A glutamine set between two glycines, in a loop with acidic side chains nearby, marks the binding site on the SUKH-4 immunity protein of a Bacillales toxin-antitoxin system. All structures and binding outcomes here come from prediction, not measurement.

Target: MTIDKPAFRIRDVQEILLPFANVQMPLSRYMRNKLSTVPLDIIRLVEVLQMLAGQEIAAEMVFEDDKGDNLYGEDEYLKNNYVQIAANGQGDAWLMNRMDGKLSFFDHSLTEPKATPLFIDFWQFLQLADLIHQYEEWADRLENFAESDLPGQLEDCLRMLHPDLPENYPFAFV

Starting minibinder: NEAFLDSLRQLFKAIDFFFYRLEQYQEAKAAAEANPGDDDLEDRAEYKLAKTARALRHVAKQWRLIYRFFLLPFFIKNFLN

A model of the two together, with the target as the first chain:
């Protein structure tokens, strides 16, 4: 083992949010109304979404700033049952189910308007985004990432968040 | 190789989305130019530009993943033989 042995760990939400504590953007009344049915601490949820608005934890998870187009323009089912909380740079969306607060993924390039369940709540989604940030850092720095035990460690971390998460997570880790 | 083909799919998807965002920006810019002094249109054009820039960075990220994990190792393996 050398200094800076690469590894993955599931960080506490408070630790993940620390770099974002200085800026808040108000959410619209529309966004607040859509979130009102979610069975979470709404005060804390809105506070955190305002801290993260327009910022990214990972490049795949850029949080909604409530100023852009929504993924569900003409699809009434998605529009009525989900709220977009993040997107990636290729137009896919991370959706929160308005009834249970669980996260789903929407691939905008598919012809069917389908949200793939991730089975995790918002707080676990922050932990997922942080794991993906760790992946982005290690994959960028390590030549032999794909041949190492790191992809398996990452998959184990995802499984600790939810046993079915690794199968439904939309992207490969090489 | 399934992982390589999937990565290529993601790259092309990112490229396609970048051009979609570029078109949206060009439309928003044209609207702002047609209505000088309309701050809402200028703000929307600047917002669309920022989204277009993010889409471009995403394309670059996807290309770097393909290069680092598939193309470079392939060339090293085959050129060392």
């Amino acid at each position: 083992m050398t200094i800076d042995k690469p590894a993955f760990r599931i960080r506490d939400v408070q630790e993940i949010l620390l770099p974002f504590a200085n800026v808040q953007m108000p959410l619209s009344r529309y966004m607040r109304n859509k979130l009102s049915t979610v069975p979470l601490d709404i005060i804390r949820l809105v506070e955190v979404l305002q801290m993260l608005a327009g910022q990214e934890i990972a490049a795949e998870m850029v949080f909604e700033d409530d100023k852009g187009d929504n993924l569900y323009g003409e699809d009434e089912y998605l529009k009525n049952n989900y709220v977009q909380i993040a997107a990636n740079g290729q137009g896919d969306a991370w959706l929160m189910n308005r009834m249970d607060g669980k996260l789903s993924f929407f691939d905008h390039s598919l012809t069917e308007p389908k949200a793939t369940p991730l089975f995790i709540d918002f707080w676990q989604f922050l932990q997922l985004a942080d794991l993906i940030h760790q992946y982005e850092e290690w994959a960028d720095r390590l030549e032999n990432f794909a041949e190492s035990d790191l992809p398996g460690q990452l998959e184990d971390c995802l499984r600790m968040l939810h046993p079915d998460l690794p199968e439904n997570y939309p992207f490969a880790f090489v | 190789n399934e992982a390589f083909l999937d990565s290529l799919r993601q790259l092309f998807k990112a490229i396609d989305f970048f051009f979609y965002r570029l078109e949206q920006y060009q439309e928003a810019k044209a609207a702002a130019e047609a209505n000088p002094g309309d701050d809402d249109l200028e703000d929307r054009a600047e917002y669309k530009l920022a989204k277009t820039a993010r889409a471009l960075r995403h394309v670059a990220k996807q290309w770097r993943l393909i290069y680092r994990f598939f193309l470079l190792p392939f060339f090293i393996k085959n050129f060392l033989n």

That glutamine, target Q90, meets binder Q10, K13 and F17 from helix 1 and H58 from helix 2. Mutated residues always belong to the binder, and their contact partners to the target. Each variant is built on and compared with the template, the best design so far.

## Variant 1

In helix 2, F70H replaces a ring resting on target V174, and I76R an isoleucine with no lasting contact. The pair is predicted to strengthen binding and enters the template. H70 only grazes V174, but R76 forms salt bridges with target E143 and E147, plausibly the source of the gain, though neither mutation is tested alone.

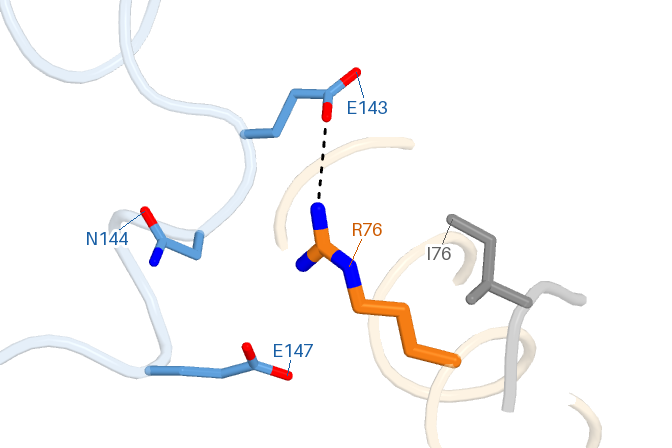
I76R near target E143, N144 and E147, with the old side chain gray, the new one orange and target residues blue. Here and below, any dashes link polar atoms that lie close in one sampled model; the description keeps to bonds found in a majority of the models.

## Variant 2

R68N changes an arginine that hydrogen-bonds to the target backbone at A139 and D140, and P73R a proline grazing E147. The variant ranks lower. R73 stays peripheral, while N68 appears too short to make the backbone bonds.

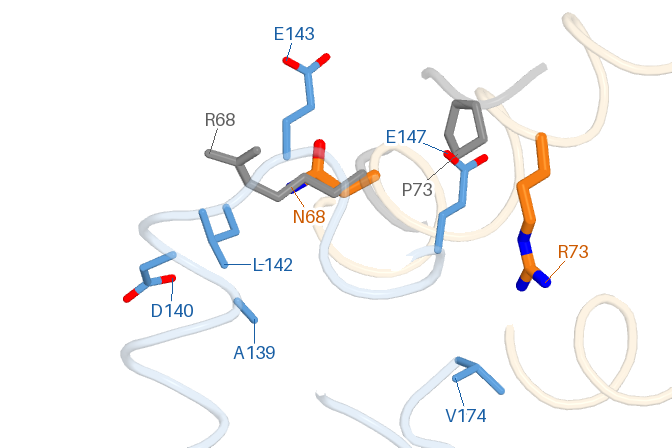
R68N and P73R beside target A139, D140, E143 and E147.

## Variant 3

A3M alters a residue skimming target V174, R68E the arginine bonded to A139 and D140, and R76V the partner of E143 and E147. Predicted binding is far weaker. Those bonds and salt bridges vanish, and this acidic patch probably repels E68.

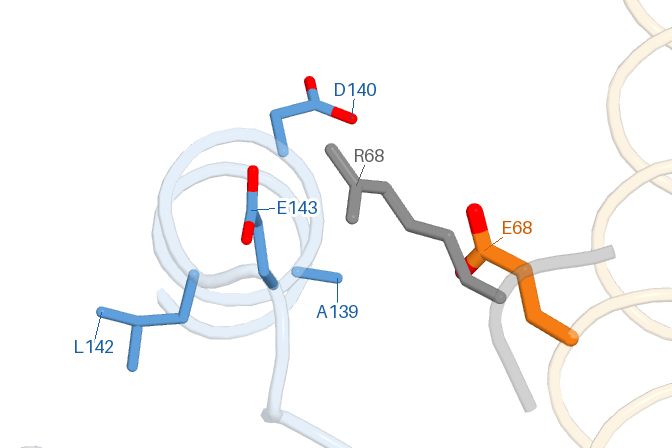
R68E with target A139, D140, L142 and E143.

## Variant 4

Q10R replaces a glutamine contacting target Q90 and F171, and F69A a helix 2 ring among Y135, F145, A146, F173 and V174. The variant scores about level with the template, which is kept. R10 lies against Q90 and F171, and A69 reaches only V174. Either the ring matters little or R10 offsets its loss.

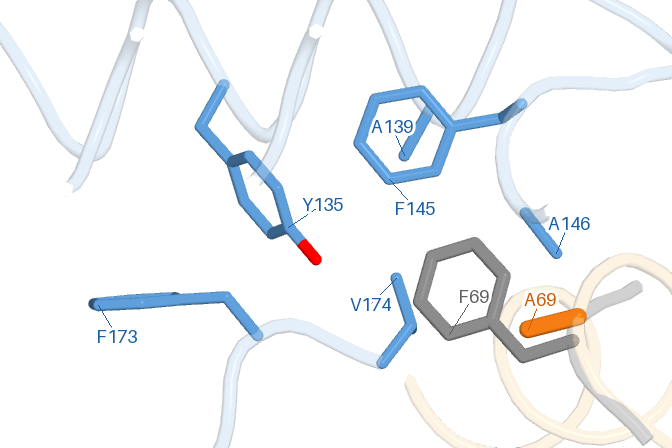
F69A amid target Y135, F145, A146, F173 and V174.

## Variant 5

K13E reverses a charge paired with target D92 and D107, while R44L and L65D change residues brushing K67 and Y135, respectively. The combination is computed to be strongly unfavorable. E13 hydrogen-bonds to Q90 but sits near D107, suggesting repulsion. L44 and D65 of the binder find no stable partner.

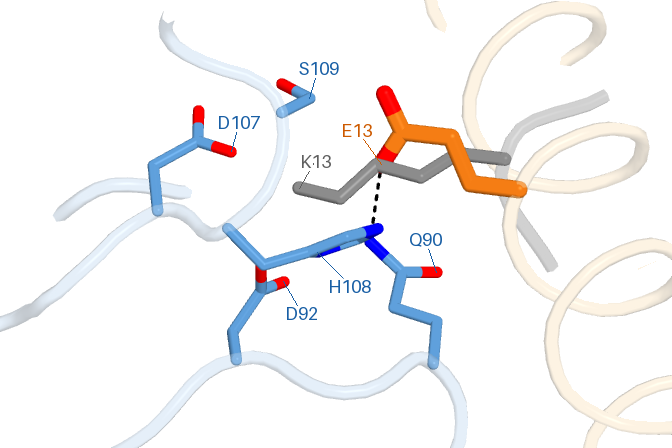
K13E facing target Q90, D92 and D107.

## Variant 6

F17L replaces the ring covering target L71, G89, Q90 and G91, and R64A the helix 2 arginine paired with D140. This design ranks far lower. It cannot be placed reliably on the target, so contacts cannot apportion the blame.

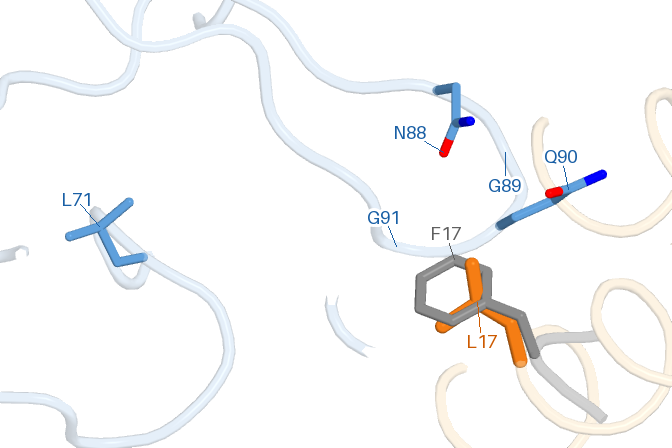
F17L with target L71, G89, Q90 and G91.

## Variant 7

K51Q neutralizes the helix 2 partner of target D65, and F69R puts a charge where the ring meets F145 and its hydrophobic neighbors. The variant is predicted to bind much more weakly. Q51 loses the salt bridge, and R69 keeps only V174. Since alanine at binder position 69 is tolerated in variant 4, the lost bridge or the added charge may matter more than the missing ring.

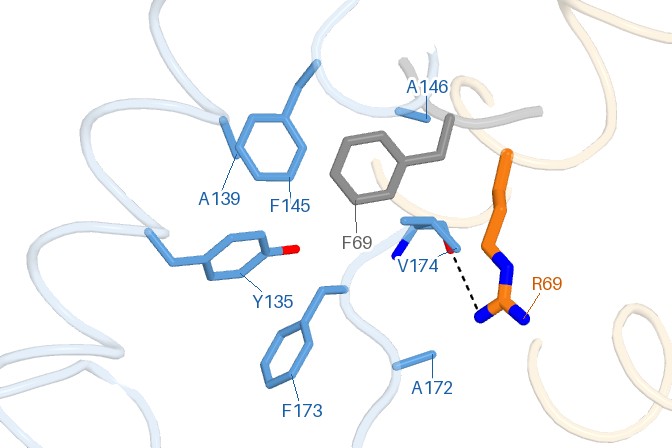
F69R among target Y135, F145, F173 and V174.

## Variant 8

F17L again changes the ring over the target's Q90 loop, now with P73K at the fringe near E147. The result scores far below the template. The modelled placement is again uncertain, which casts suspicion on the shared F17L.

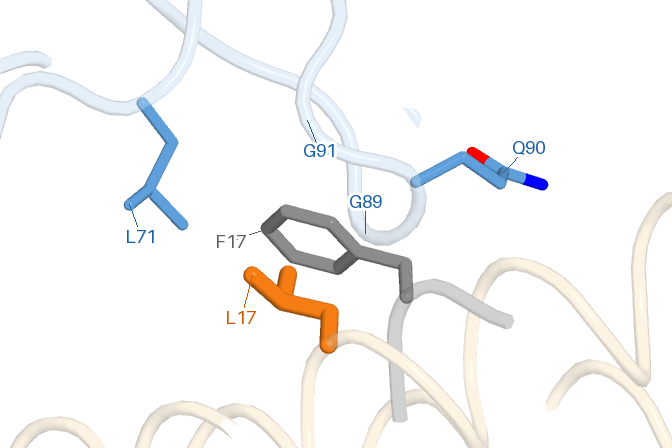
F17L beside target L71 and G89 through G91.

## Variant 9

F17M puts a flexible chain in place of the same ring, and Y47F alters a helix 2 tyrosine that hydrogen-bonds to target D65 and leans on K67. Together they are predicted to weaken binding greatly. M17 retains only Q90, and F47, lacking the hydroxyl, only K67. Both losses may contribute.

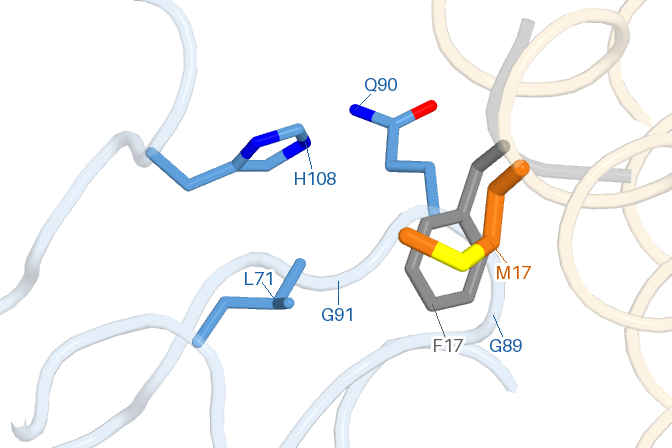
F17M near target L71, G89, Q90 and G91.

## Variant 10

F17T shrinks the side chain covering the Q90 loop, and R44K changes a marginal neighbor of target K67. The variant ranks lower. K44 has no lasting contact, and T17 touches only Q90, where a new backbone hydrogen bond may partly compensate for the ring.

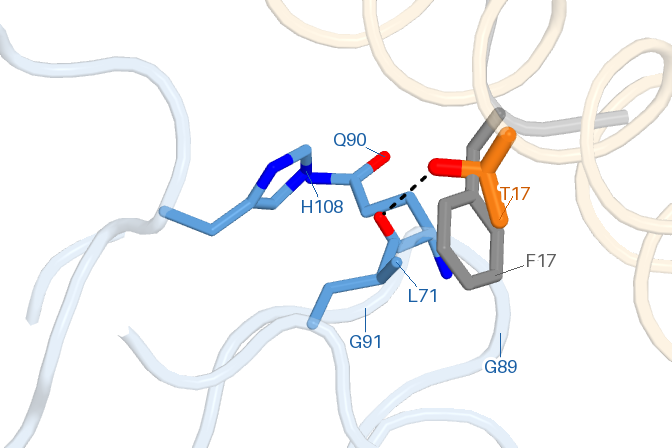
F17T with target L71, G89, Q90 and G91.

## Variant 11

D6E changes a helix 1 residue without a steady partner, Q10R the glutamine on target Q90 and F171, and H58Y a histidine on G89 and Q90. This design is predicted to bind more tightly and becomes the template. E6 stays free. R10 adds a salt bridge to target E60, while Y58 extends over A59 and hydrogen-bonds to E60. Binder K61 gives up its own bridge to E60, so the benefit may come from engaging that glutamate and Q90 together, though no mutation is isolated.

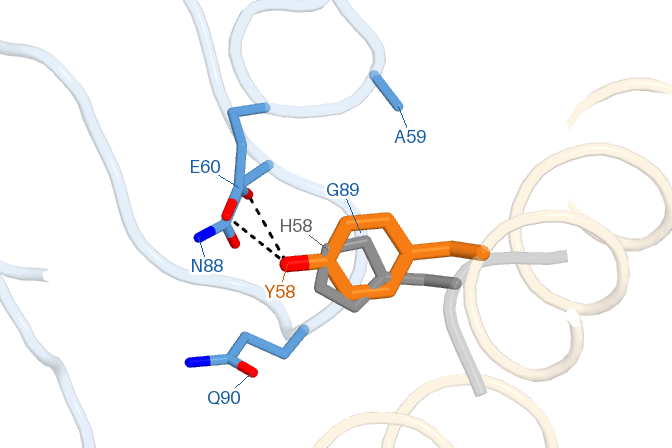
H58Y against target A59, E60, G89 and Q90.

## Variant 12

In helix 1, K13R changes the partner of target D92 and D107, A14F an alanine skimming G89 and Q90, and R21L the partner of D69. The trio is computed to be highly unfavorable. No dependable binding mode emerges, so crowding by F14 and a lost salt bridge are only guesses.

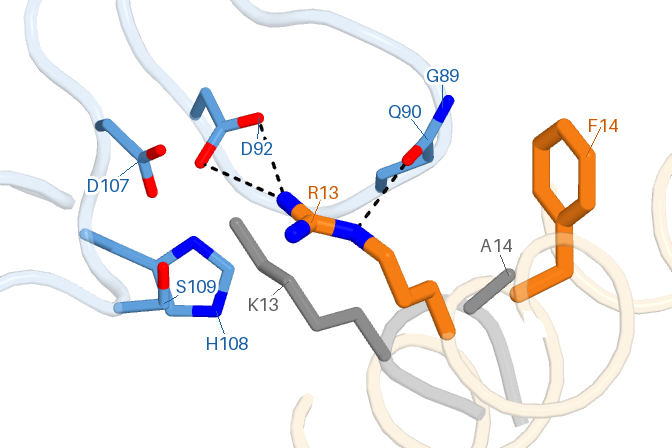
K13R and A14F near target G89, Q90, D92 and D107.

## Variant 13

R10M replaces the arginine contacting target E60, Q90 and F171, and R64A the one bridging to D140. The variant scores far below the template. M10 keeps only F171 and A64 has no stable contact, pointing to the loss of charge pairing.

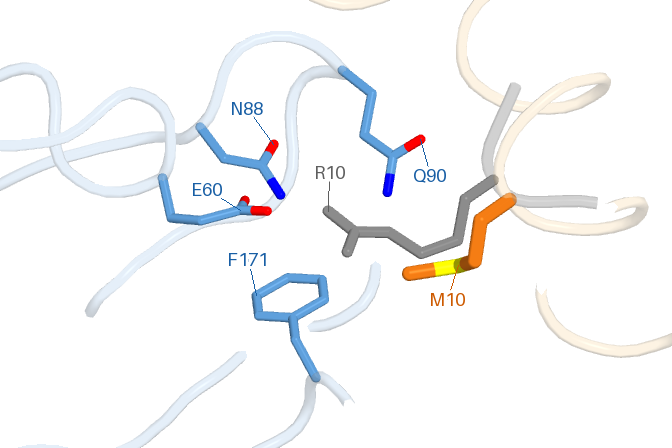
R10M with target E60, Q90 and F171.

## Variant 14

F17Q and Y58H change the rings on the target's Q90 loop, and K61R a lysine resting on A59. Binding is predicted to weaken sharply. Q17 reaches G89 and the G91 backbone, H58 bonds to E56, and R61 pairs with E60. Neither Q17 nor H58 covers Q90, which the new polar contacts apparently cannot make up for.

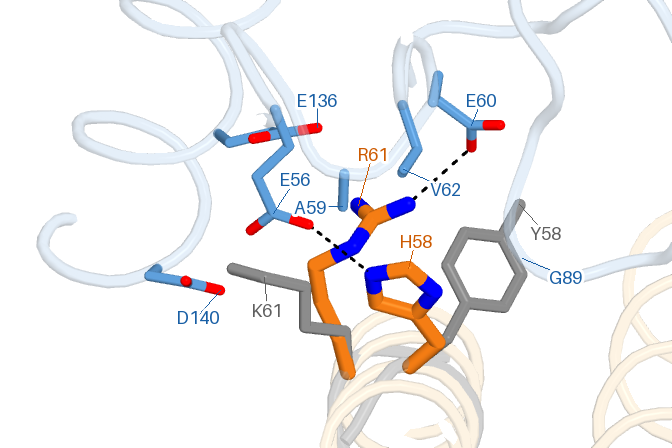
Y58H and K61R near target E56, A59, E60 and E136.

## Variant 15

Y47R replaces the tyrosine on target D65 and K67, and Y58H the one spanning A59, E60, G89 and Q90. The design ranks far lower. R47 keeps only K67, and H58 only A59 and G89, suggesting that hydroxyl-to-carboxylate bonds matter at one or both positions.

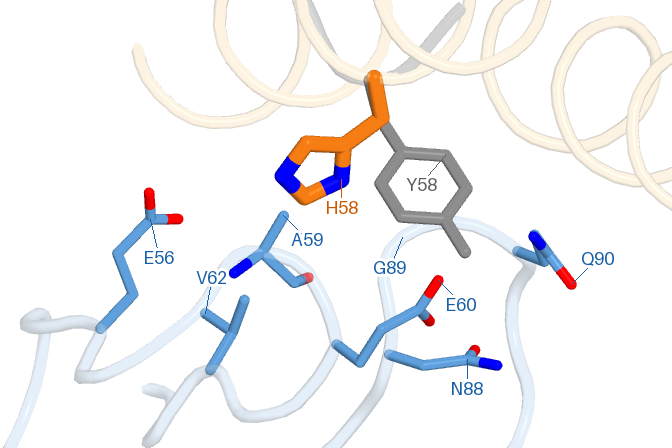
Y58H beside target A59, E60, G89 and Q90.

## Variant 16

R10F and R21K replace arginines paired with target E60 and D69, respectively, and L72Y a helix 2 leucine against E143. Predicted binding is much weaker. F10 lies on Q90 and F171 without polar bonds, K21 hardly reaches D69, and binder Y72 leaves E143. The lost salt bridges are a likely cause.

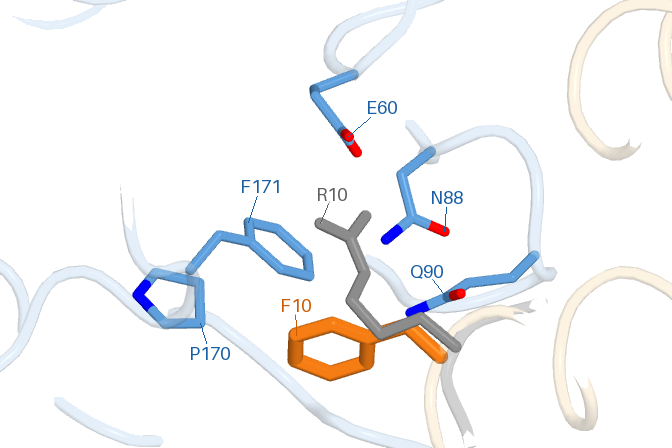
R10F with target E60, Q90 and F171.

## Variant 17

L65D changes a leucine grazing target Y135 and A139, R68K the arginine bonded to the D140 backbone, and F69A the ring on F145, A146 and V174. The variant scores below the template. K68 still bonds to the backbone, so the cost may lie in A69 retaining only V174, or in placing aspartate near an acidic surface.

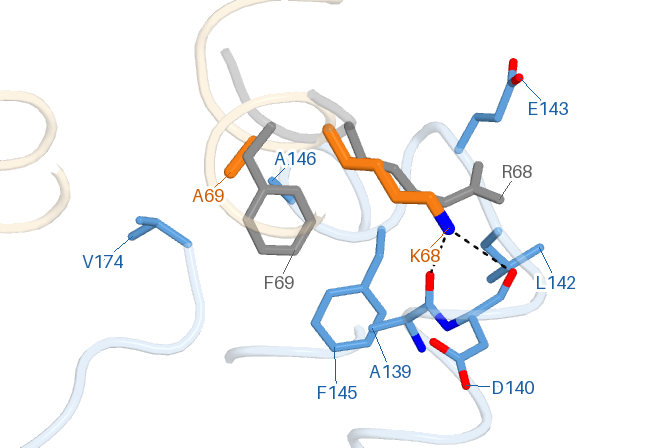
R68K and F69A near target A139, D140, F145 and V174.

## What the target favors

The best design is variant 11, which carries D6E, Q10R, H58Y, F70H and I76R and ranks far above the start.

Final sequence: NEAFLESLRRLFKAIDFFFYRLEQYQEAKAAAEANPGDDDLEDRAEYKLAKTARALRYVAKQWRLIYRFHLLPFFRKNFLN

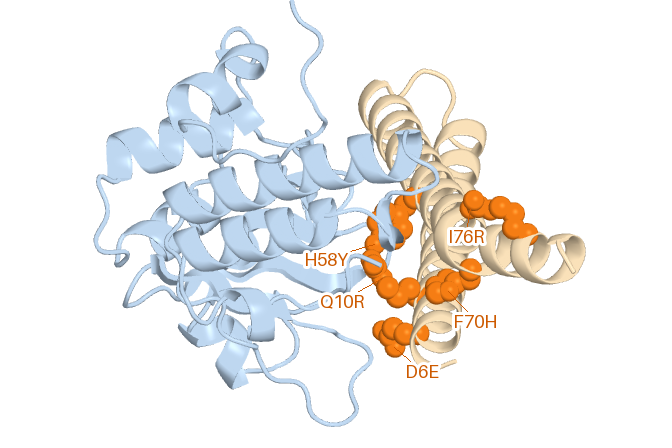
The final complex, with the target pale blue, the binder pale orange and side chains that differ from the start as orange spheres.

The predictions favor aromatic cover for the target's Q90 loop, supplied by binder F17 and Y58, probably because the flanking glycines leave backbone open to flat rings. Every variant replacing F17 ranks lower, although each carries other mutations too.

Around this center, they favor positive side chains facing the target's acids: binder R10 with E60, K13 with D92 and D107, R21 with D69, K51 with D65, and R64 with D140. They also favor a tyrosine at binder position 47 for target D65, and a long hydrogen-bond donor at 68 for the D140 backbone. R76 arrives with a gain, but its salt bridges are not evident in the final model, and F69 appears less critical than its contacts suggest.

The predictions argue against acidic residues at binder positions 13, 65 and 68, against smaller side chains at 17 and 58, and against trading salt bridges for hydrophobic residues.